Interviewer: How does a small protein grip a surface that mixes greasy side chains, charges and backbone groups that water already satisfies? Our target is the regulatory subunit of acetolactate synthase 2 from Gammaproteobacteria.

Target sequence: MQHTLNITTRNEASVVERLLQVTRYRGYQLAGLAMTPLTDRAGLQITLTVQSEKPITLLTSQLVKLYDVQQLELASADVAVLRA

Starting minibinder, 72 residues: HFEEELVIQEGAIRIRAHVARRGNRVTQSMELEADPDFTDEALLRHIRLFARIMADLNAKYKALEAEVAAEQ

A model of the two together, with the target as the first chain:
């Protein structure tokens, strides 16, 4: 099952590496990554796509605990389709 | 007027960076995108490259904003 996470972090490359390390350690497969600096340049907007048979809440609960993670939202494809 | 653009693409991984000044307005954008088919090793290498390019872009952006301020 594929999930897309929209994550806002501090503008540090090390936090991106840590996000990926936690994701893989917990057994989620990386299926995609996009990242851009926020307009104020203090943070990063990251879109992380993962595949796993595990509940996504096991991953999101771990990722929100990381120091430099400021916000995390689960983006659902069904919500995006309804708003198109 | 000023504009610089950098595009690096290696397989499934692409980095784009852009900075521009038009009049008193300075703009910038940057992104990394990795489609399926990347290897973990390549992705980590490009994340580190992204961080270095972003530092260079930030420095250029600040220099352009200082130029605008000095002209006011």

Designer: It has to replace that water with matching shape and chemistry. Every structure and outcome here is computed, not measured. We compare each variant with the template, meaning the best design so far.

Interviewer: Binder Met54 rests against target Asn11, Pro37 and Leu44, Asp35 grazes target Ala31, and His18 has no steady partner. Tighter or looser binding after p.His18Arg/p.Asp35Pro/p.Met54Asp?

Designer: Far looser in the prediction, with no reliable bound arrangement. Proline may distort the binder's third strand, which pairs with the target, but the three effects can't be separated.

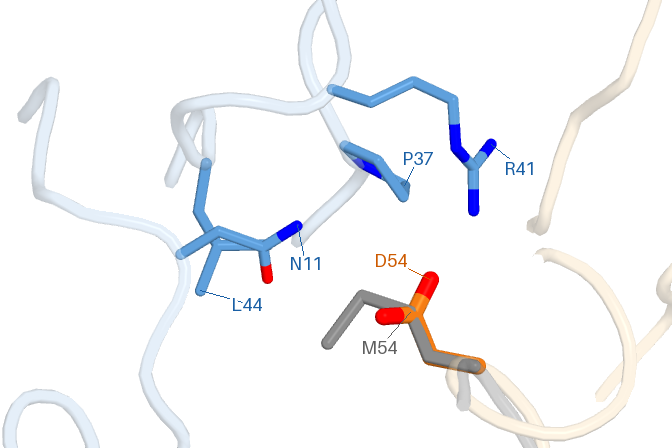
Here p.Met54Asp is overlaid on the template pose, with the old side chain gray, the new orange, and target Asn11, Pro37, Arg41 and Leu44 blue. The close-ups each come from a single predicted structure, whose polar contacts are dashed; the description keeps to bonds found in a majority of the models.

Interviewer: Binder Ala34 pairs backbones with target Leu33, while its helix brings Leu44 against target Glu17 and Asn58 into a hydrogen bond with target Arg41. Weaker or stronger with p.Ala34Trp/p.Leu44Trp/p.Asn58Asp?

Designer: Much weaker, as modelled. The new contacts are uncertain, though two bulky tryptophans could crowd the interface.

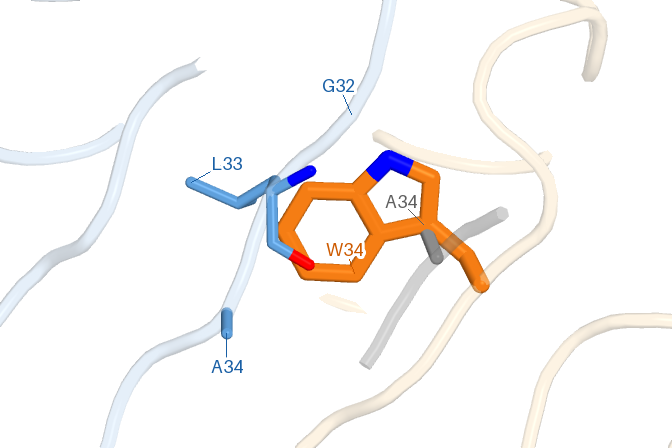
An overlay shows p.Ala34Trp beside target Gly32, Leu33 and Ala34.

Interviewer: Binder Met30 touches target Pro37, Glu33 skims target Leu33 and Ala34, and Phe38 covers target Leu30 and Ala31. Is p.Met30His/p.Glu33Trp/p.Phe38Leu a downgrade?

Designer: Yes, a predicted downgrade, without a dependable pose. A more polar histidine and a smaller leucine may weaken nonpolar packing.

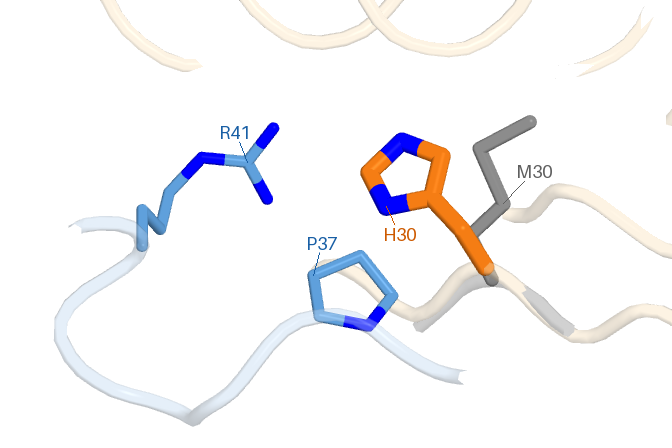
The substitution p.Met30His is overlaid near target Pro37 and Arg41.

Interviewer: Binder Leu43 sits on target Leu20 and Leu33, Arg48 forms a salt bridge with target Glu17, and Asp35 brushes target Ala31. Will p.Asp35Thr/p.Leu43Gly/p.Arg48Pro bind worse?

Designer: Yes, it is expected to. Its placement is unresolved, but glycine and proline remove contacting side chains and both tend to destabilize helices.

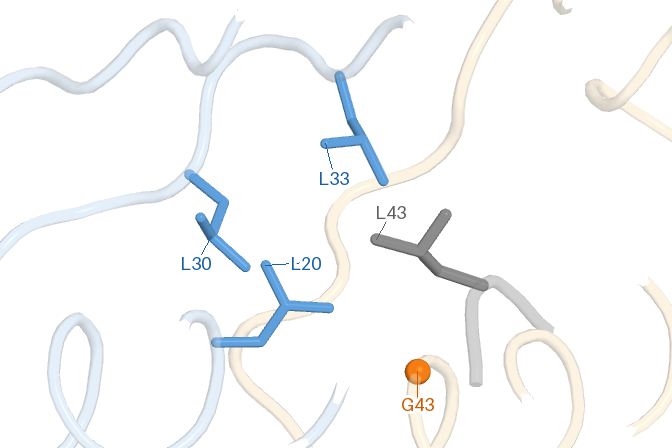
Target Leu20, Leu30 and Leu33 appear with overlaid p.Leu43Gly.

Interviewer: Binder Met30 meets target Pro37, Ala34 pairs with target Leu33, and Asp40 attracts target Arg24. Which way would p.Met30Asn/p.Ala34Arg/p.Asp40Tyr move binding?

Designer: Sharply downward in the calculation, with no trustworthy geometry. Neutral tyrosine cannot keep aspartate's salt bridge, which may contribute.

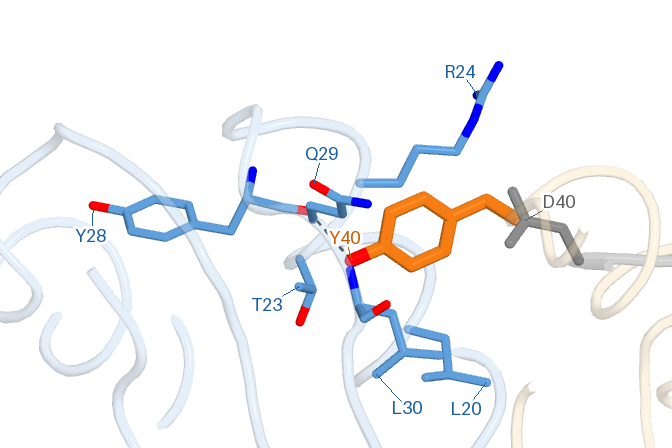
This view shows p.Asp40Tyr with target Leu20, Thr23, Arg24 and Tyr28.

Interviewer: Binder Glu31 grazes target Met35 and Thr36, Ala34 pairs with target Leu33, and Leu43 contacts target Leu20 and Leu33. Is complex formation favoured or disfavoured by p.Glu31Tyr/p.Ala34Leu/p.Leu43Phe?

Designer: Disfavoured, by prediction. No clear pose emerges, so crowding by three larger side chains is only a guess.

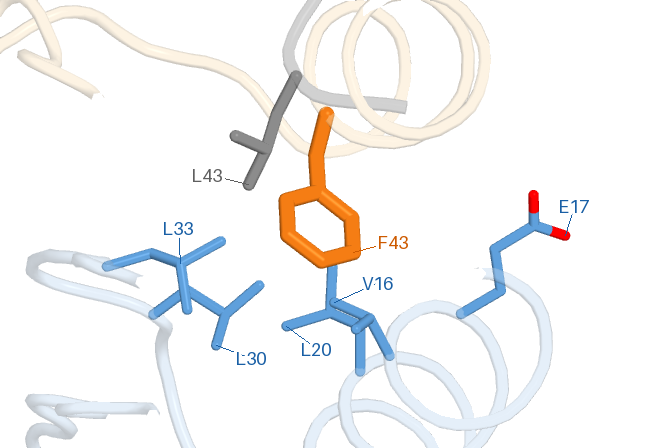
An overlay places p.Leu43Phe near target Val16, Leu20 and Leu33.

Interviewer: Along the binder's helix, Asp40 bridges to target Arg24, Leu43 meets target Leu20 and Leu33, and Tyr61 leans on target Arg41. Tighter or looser after p.Asp40Glu/p.Leu43Tyr/p.Tyr61Phe?

Designer: Far looser, as computed, and the contacts are uncertain. Tyrosine at 43 may fit poorly, bringing a wide ring and a hydroxyl among leucines.

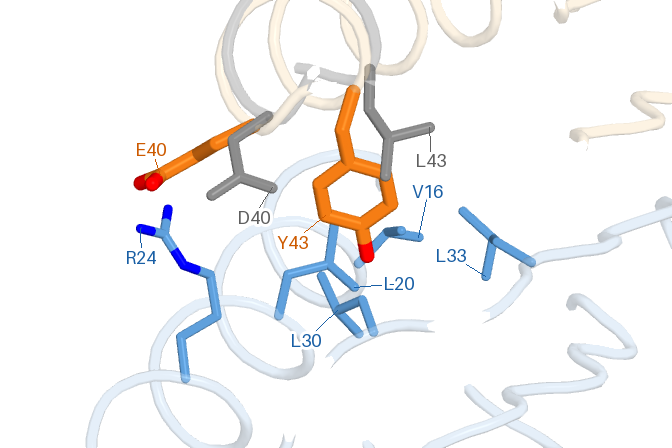
Overlaid p.Asp40Glu/p.Leu43Tyr appears with target Leu20, Arg24 and Leu33.

Interviewer: Binder Phe50 lies against target Met35, Arg48 pairs with target Glu17, and Glu31 skims target Met35 and Thr36. Weaker or stronger with p.Glu31Trp/p.Arg48His/p.Phe50Gly?

Designer: Much weaker in the model, with no settled placement. Glycine removes a nonpolar ring and histidine is mostly uncharged, so packing and charge pairing probably both suffer.

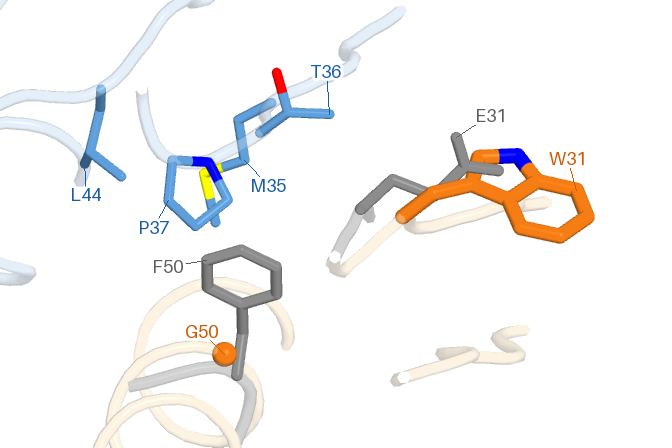
An overlay shows p.Glu31Trp/p.Phe50Gly with target Met35, Thr36, Pro37 and Leu44.

Interviewer: Binder Leu32 touches target Leu33 and Met35 and pairs backbones with the latter. Nearby, Ala34 pairs with target Leu33 and Glu31 brushes target Met35 and Thr36. Should p.Glu31Trp/p.Leu32Val/p.Ala34Ser count as a downgrade?

Designer: Yes, a large predicted one, lacking a reliable pose. Valine suits strands but may not reach as far across the target as leucine.

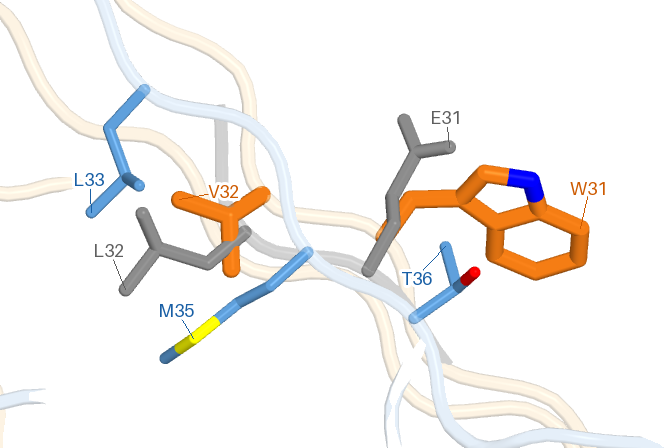
Target Leu33, Met35 and Thr36 accompany overlaid p.Glu31Trp/p.Leu32Val.

Interviewer: Binder Leu32 contacts target Leu33 and Met35, Pro36 grazes target Ala31, and Asn58 hydrogen-bonds to target Arg41. Is p.Leu32Tyr/p.Pro36Trp/p.Asn58Tyr going to bind worse?

Designer: Yes, far worse by prediction. The geometry is doubtful, but aromatic rings may be too large at 32 or 58.

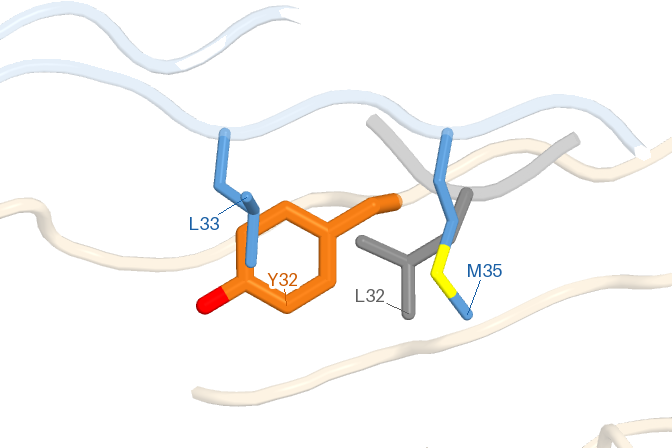
Here p.Leu32Tyr is shown with target Leu33 and Met35.

Interviewer: Binder Ala34, Arg48 and Tyr61 meet target Leu33, Glu17 and Arg41, respectively. In what direction would p.Ala34Arg/p.Arg48Lys/p.Tyr61Trp move binding?

Designer: Steeply downward, as modelled, with no convincing pose. Lysine keeps the charge and tryptophan the aromatic character, so a long arginine on the paired strand is a plausible suspect. The starting design remains the template.

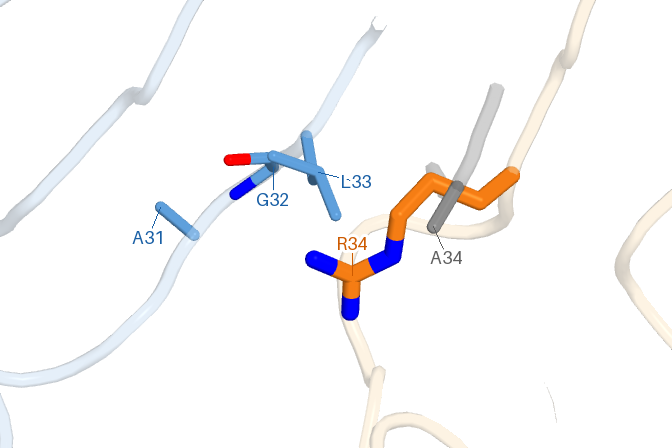
An overlay sets p.Ala34Arg beside target Ala31, Gly32 and Leu33.

Interviewer: Binder Met30 touches target Pro37, Asp40 bridges to target Arg24, and Met54 rests on target Asn11, Pro37 and Leu44. Does p.Met30Leu/p.Asp40Glu/p.Met54Asp favour or disfavour the complex?

Designer: It strongly favours it in the prediction, and becomes the template. Asp54 hydrogen-bonds to target Asn11 and makes both a backbone hydrogen bond and a salt bridge with target Arg41. Leu30 keeps the contact with target Pro37 and adds a backbone hydrogen bond to target Thr36. Glu40 preserves its salt bridge, and binder Phe50 now reaches target Leu44.

A carboxylate plausibly suits that polar corner better than methionine. Yet Asp54 also appears in the much poorer variant containing Pro35, so its companions matter, and no single substitution earns the credit.

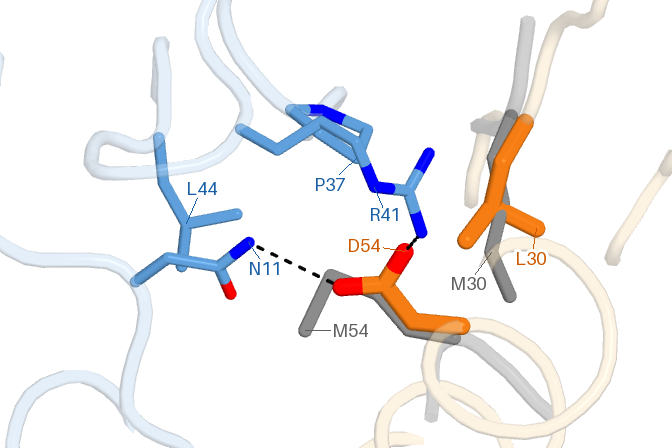
This view shows p.Met30Leu/p.Met54Asp with target Asn11, Pro37, Arg41 and Leu44.

Interviewer: Now binder Leu30 engages target Thr36 and Pro37, Phe38 covers target Leu30, and Asn58 hydrogen-bonds to target Arg41. Tighter or looser after p.Leu30Tyr/p.Phe38Tyr/p.Asn58Trp?

Designer: Much looser, the calculation suggests, without a dependable arrangement. Rings at 30 and 58 might disturb the polar network around target Arg41.

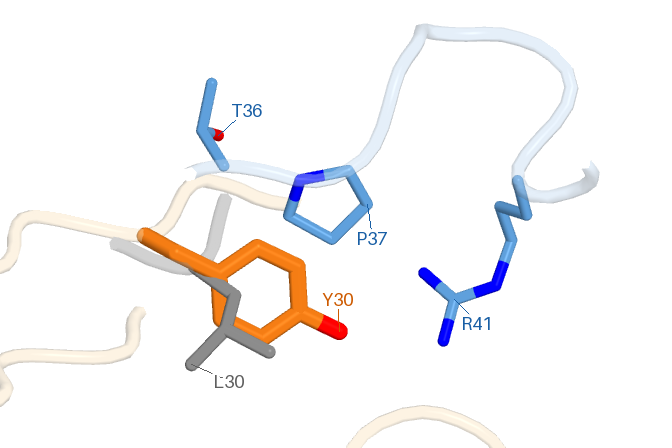
Overlaid p.Leu30Tyr appears near target Thr36, Pro37 and Arg41.

Interviewer: Binder Gln28 also hydrogen-bonds to target Arg41, while binder Leu30 and Phe38 have the partners just described. Weaker or stronger with p.Gln28Ile/p.Leu30Trp/p.Phe38Met?

Designer: Far weaker, as predicted, with unresolved contacts. Isoleucine's side chain cannot hydrogen-bond, and tryptophan may be too bulky beside target Pro37.

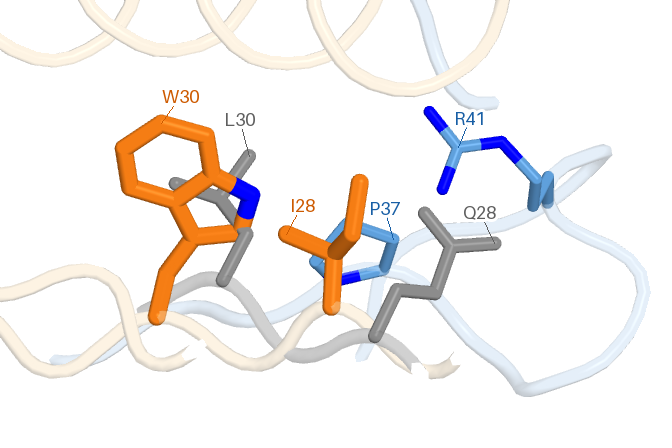
An overlay shows p.Gln28Ile/p.Leu30Trp with target Pro37 and Arg41.

Interviewer: Binder Gln28 bonds to target Arg41, Leu32 lies on target Leu33 and Met35, and Leu43 on target Leu20 and Leu33. Is p.Gln28Ser/p.Leu32Ser/p.Leu43Ile a downgrade from the template?

Designer: Yes, a large computed downgrade. Ser28 has no steady partner, Ser32 retains only its backbone bond to target Met35, and Ile43 touches only target Leu20. Binder His46 gains contact with target Leu33 and Met35, but Ile47 trades target Met35 for Glu17, and Arg48 loses its salt bridge. Backbone pairing seems insufficient without the surrounding side-chain contacts.

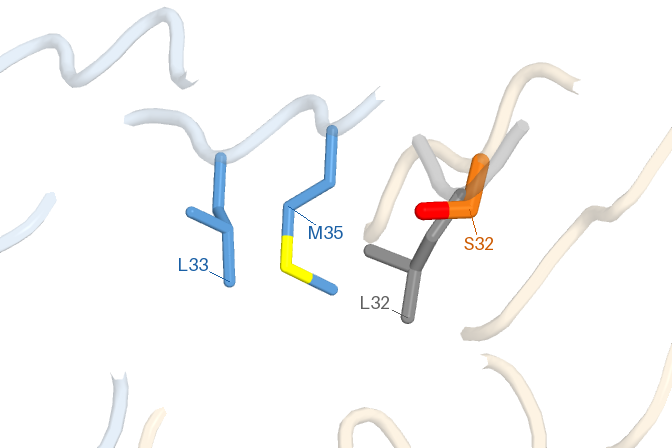
Target Leu33 and Met35 are drawn with p.Leu32Ser.

Interviewer: Binder Ala34 pairs with target Leu33, Pro36 skims target Ala31, and Arg48 bridges to target Glu17. Will p.Ala34Ile/p.Pro36Met/p.Arg48Asn bind worse?

Designer: Yes, much worse in the model. Ile34 keeps the backbone bond and adds packing against target Leu30, Gly32 and Leu33. However, Met36 finds no lasting contact and Asn48 scarcely reaches target Glu17. The lost salt bridge may outweigh the added packing, or that packing may come with strain.

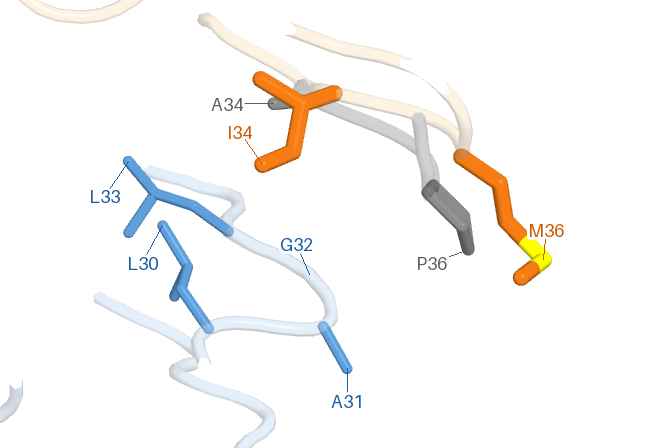
Here p.Ala34Ile/p.Pro36Met appears with target Leu30, Ala31, Gly32 and Leu33.

Interviewer: Binder Glu33 lightly touches target Leu33 and Ala34, while Asp35 and Pro36 brush target Ala31. Which way, if any, would p.Glu33Val/p.Asp35Glu/p.Pro36Tyr move binding?

Designer: Upward, by prediction, so all three enter the template. Val33 and Glu35 still make only glancing contacts, but Tyr36 forms a backbone-to-backbone hydrogen bond with target Ala31. Replacing proline frees a backbone amide, which may extend the strand pairing, and valine may steady the strand. Neither effect is isolated.

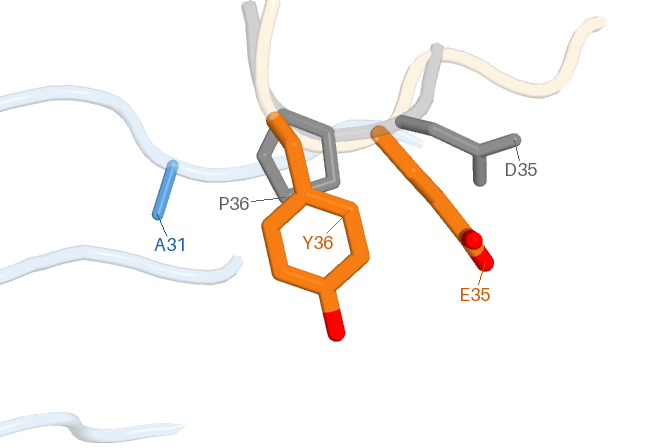
This view shows p.Asp35Glu/p.Pro36Tyr beside target Ala31.

Interviewer: Binder Leu32 pairs with and rests against target Met35, Phe38 covers target Leu30, Ala31 and Gly32, and Glu40 bridges to target Arg24. Is complex formation favoured or disfavoured by p.Leu32Val/p.Phe38Asn/p.Glu40Trp?

Designer: Strongly disfavoured, as computed. Val32 keeps both interactions, while Asn38 exchanges the ring's packing for a hydrogen bond to target Gln29. Trp40 spreads over target Leu20, Thr23, Arg24 and Leu30 without a salt bridge, and binder Ile47 loses target Leu33. The new contacts apparently fail to repay those losses.

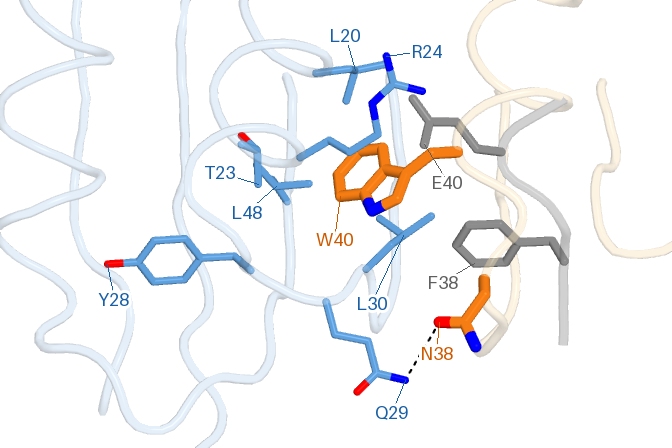
Here p.Phe38Asn/p.Glu40Trp appears with target Leu20, Thr23, Arg24, Gln29 and Leu30.

Interviewer: Which design ranks best overall?

Designer: The one carrying p.Met30Leu/p.Glu33Val/p.Asp35Glu/p.Pro36Tyr/p.Asp40Glu/p.Met54Asp. It is predicted to bind far better than the start, with a confidently modelled interface.

Its sequence is: HFEEELVIQEGAIRIRAHVARRGNRVTQSLELVAEYDFTEEALLRHIRLFARIDADLNAKYKALEAEVAAEQ

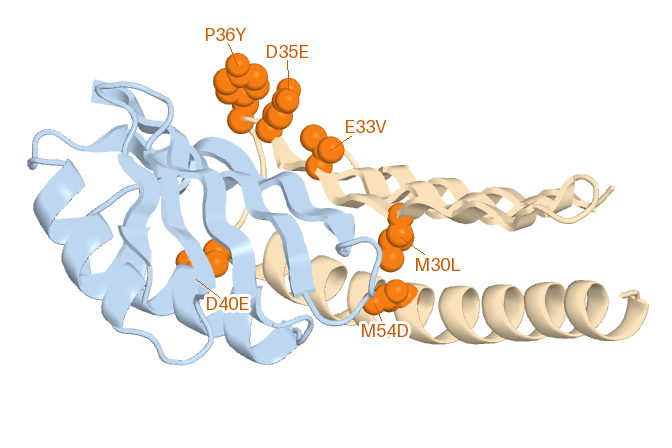
The whole final complex shows the target in pale blue, the binder in pale orange, and side chains that differ from the start as orange spheres.

Interviewer: What does this target want from a binder?

Designer: The predictions favour a paired strand beside a nonpolar core, flanked by matched charges. Binder positions 32, 34 and 36 pair backbones with target Met35, Leu33 and Ala31. Binder Leu30, Leu32, Phe38, Leu43, Ile47 and Phe50 supply the hydrophobic packing. Acidic side chains at 40 and 54 meet target Arg24 and Arg41, binder Arg48 meets target Glu17, and binder Gln28 and Asn58 add hydrogen bonds to target Arg41.

They disfavour variants that enlarge binder Ala34, put rings at 30, 32, 43 or 58, replace Phe38, surrender salt bridges, or introduce glycine or proline into the helix. Because the substitutions come in groups, these are inferred preferences: keep the core's shape, give the target's charges partners, and leave the strand's backbone free to pair.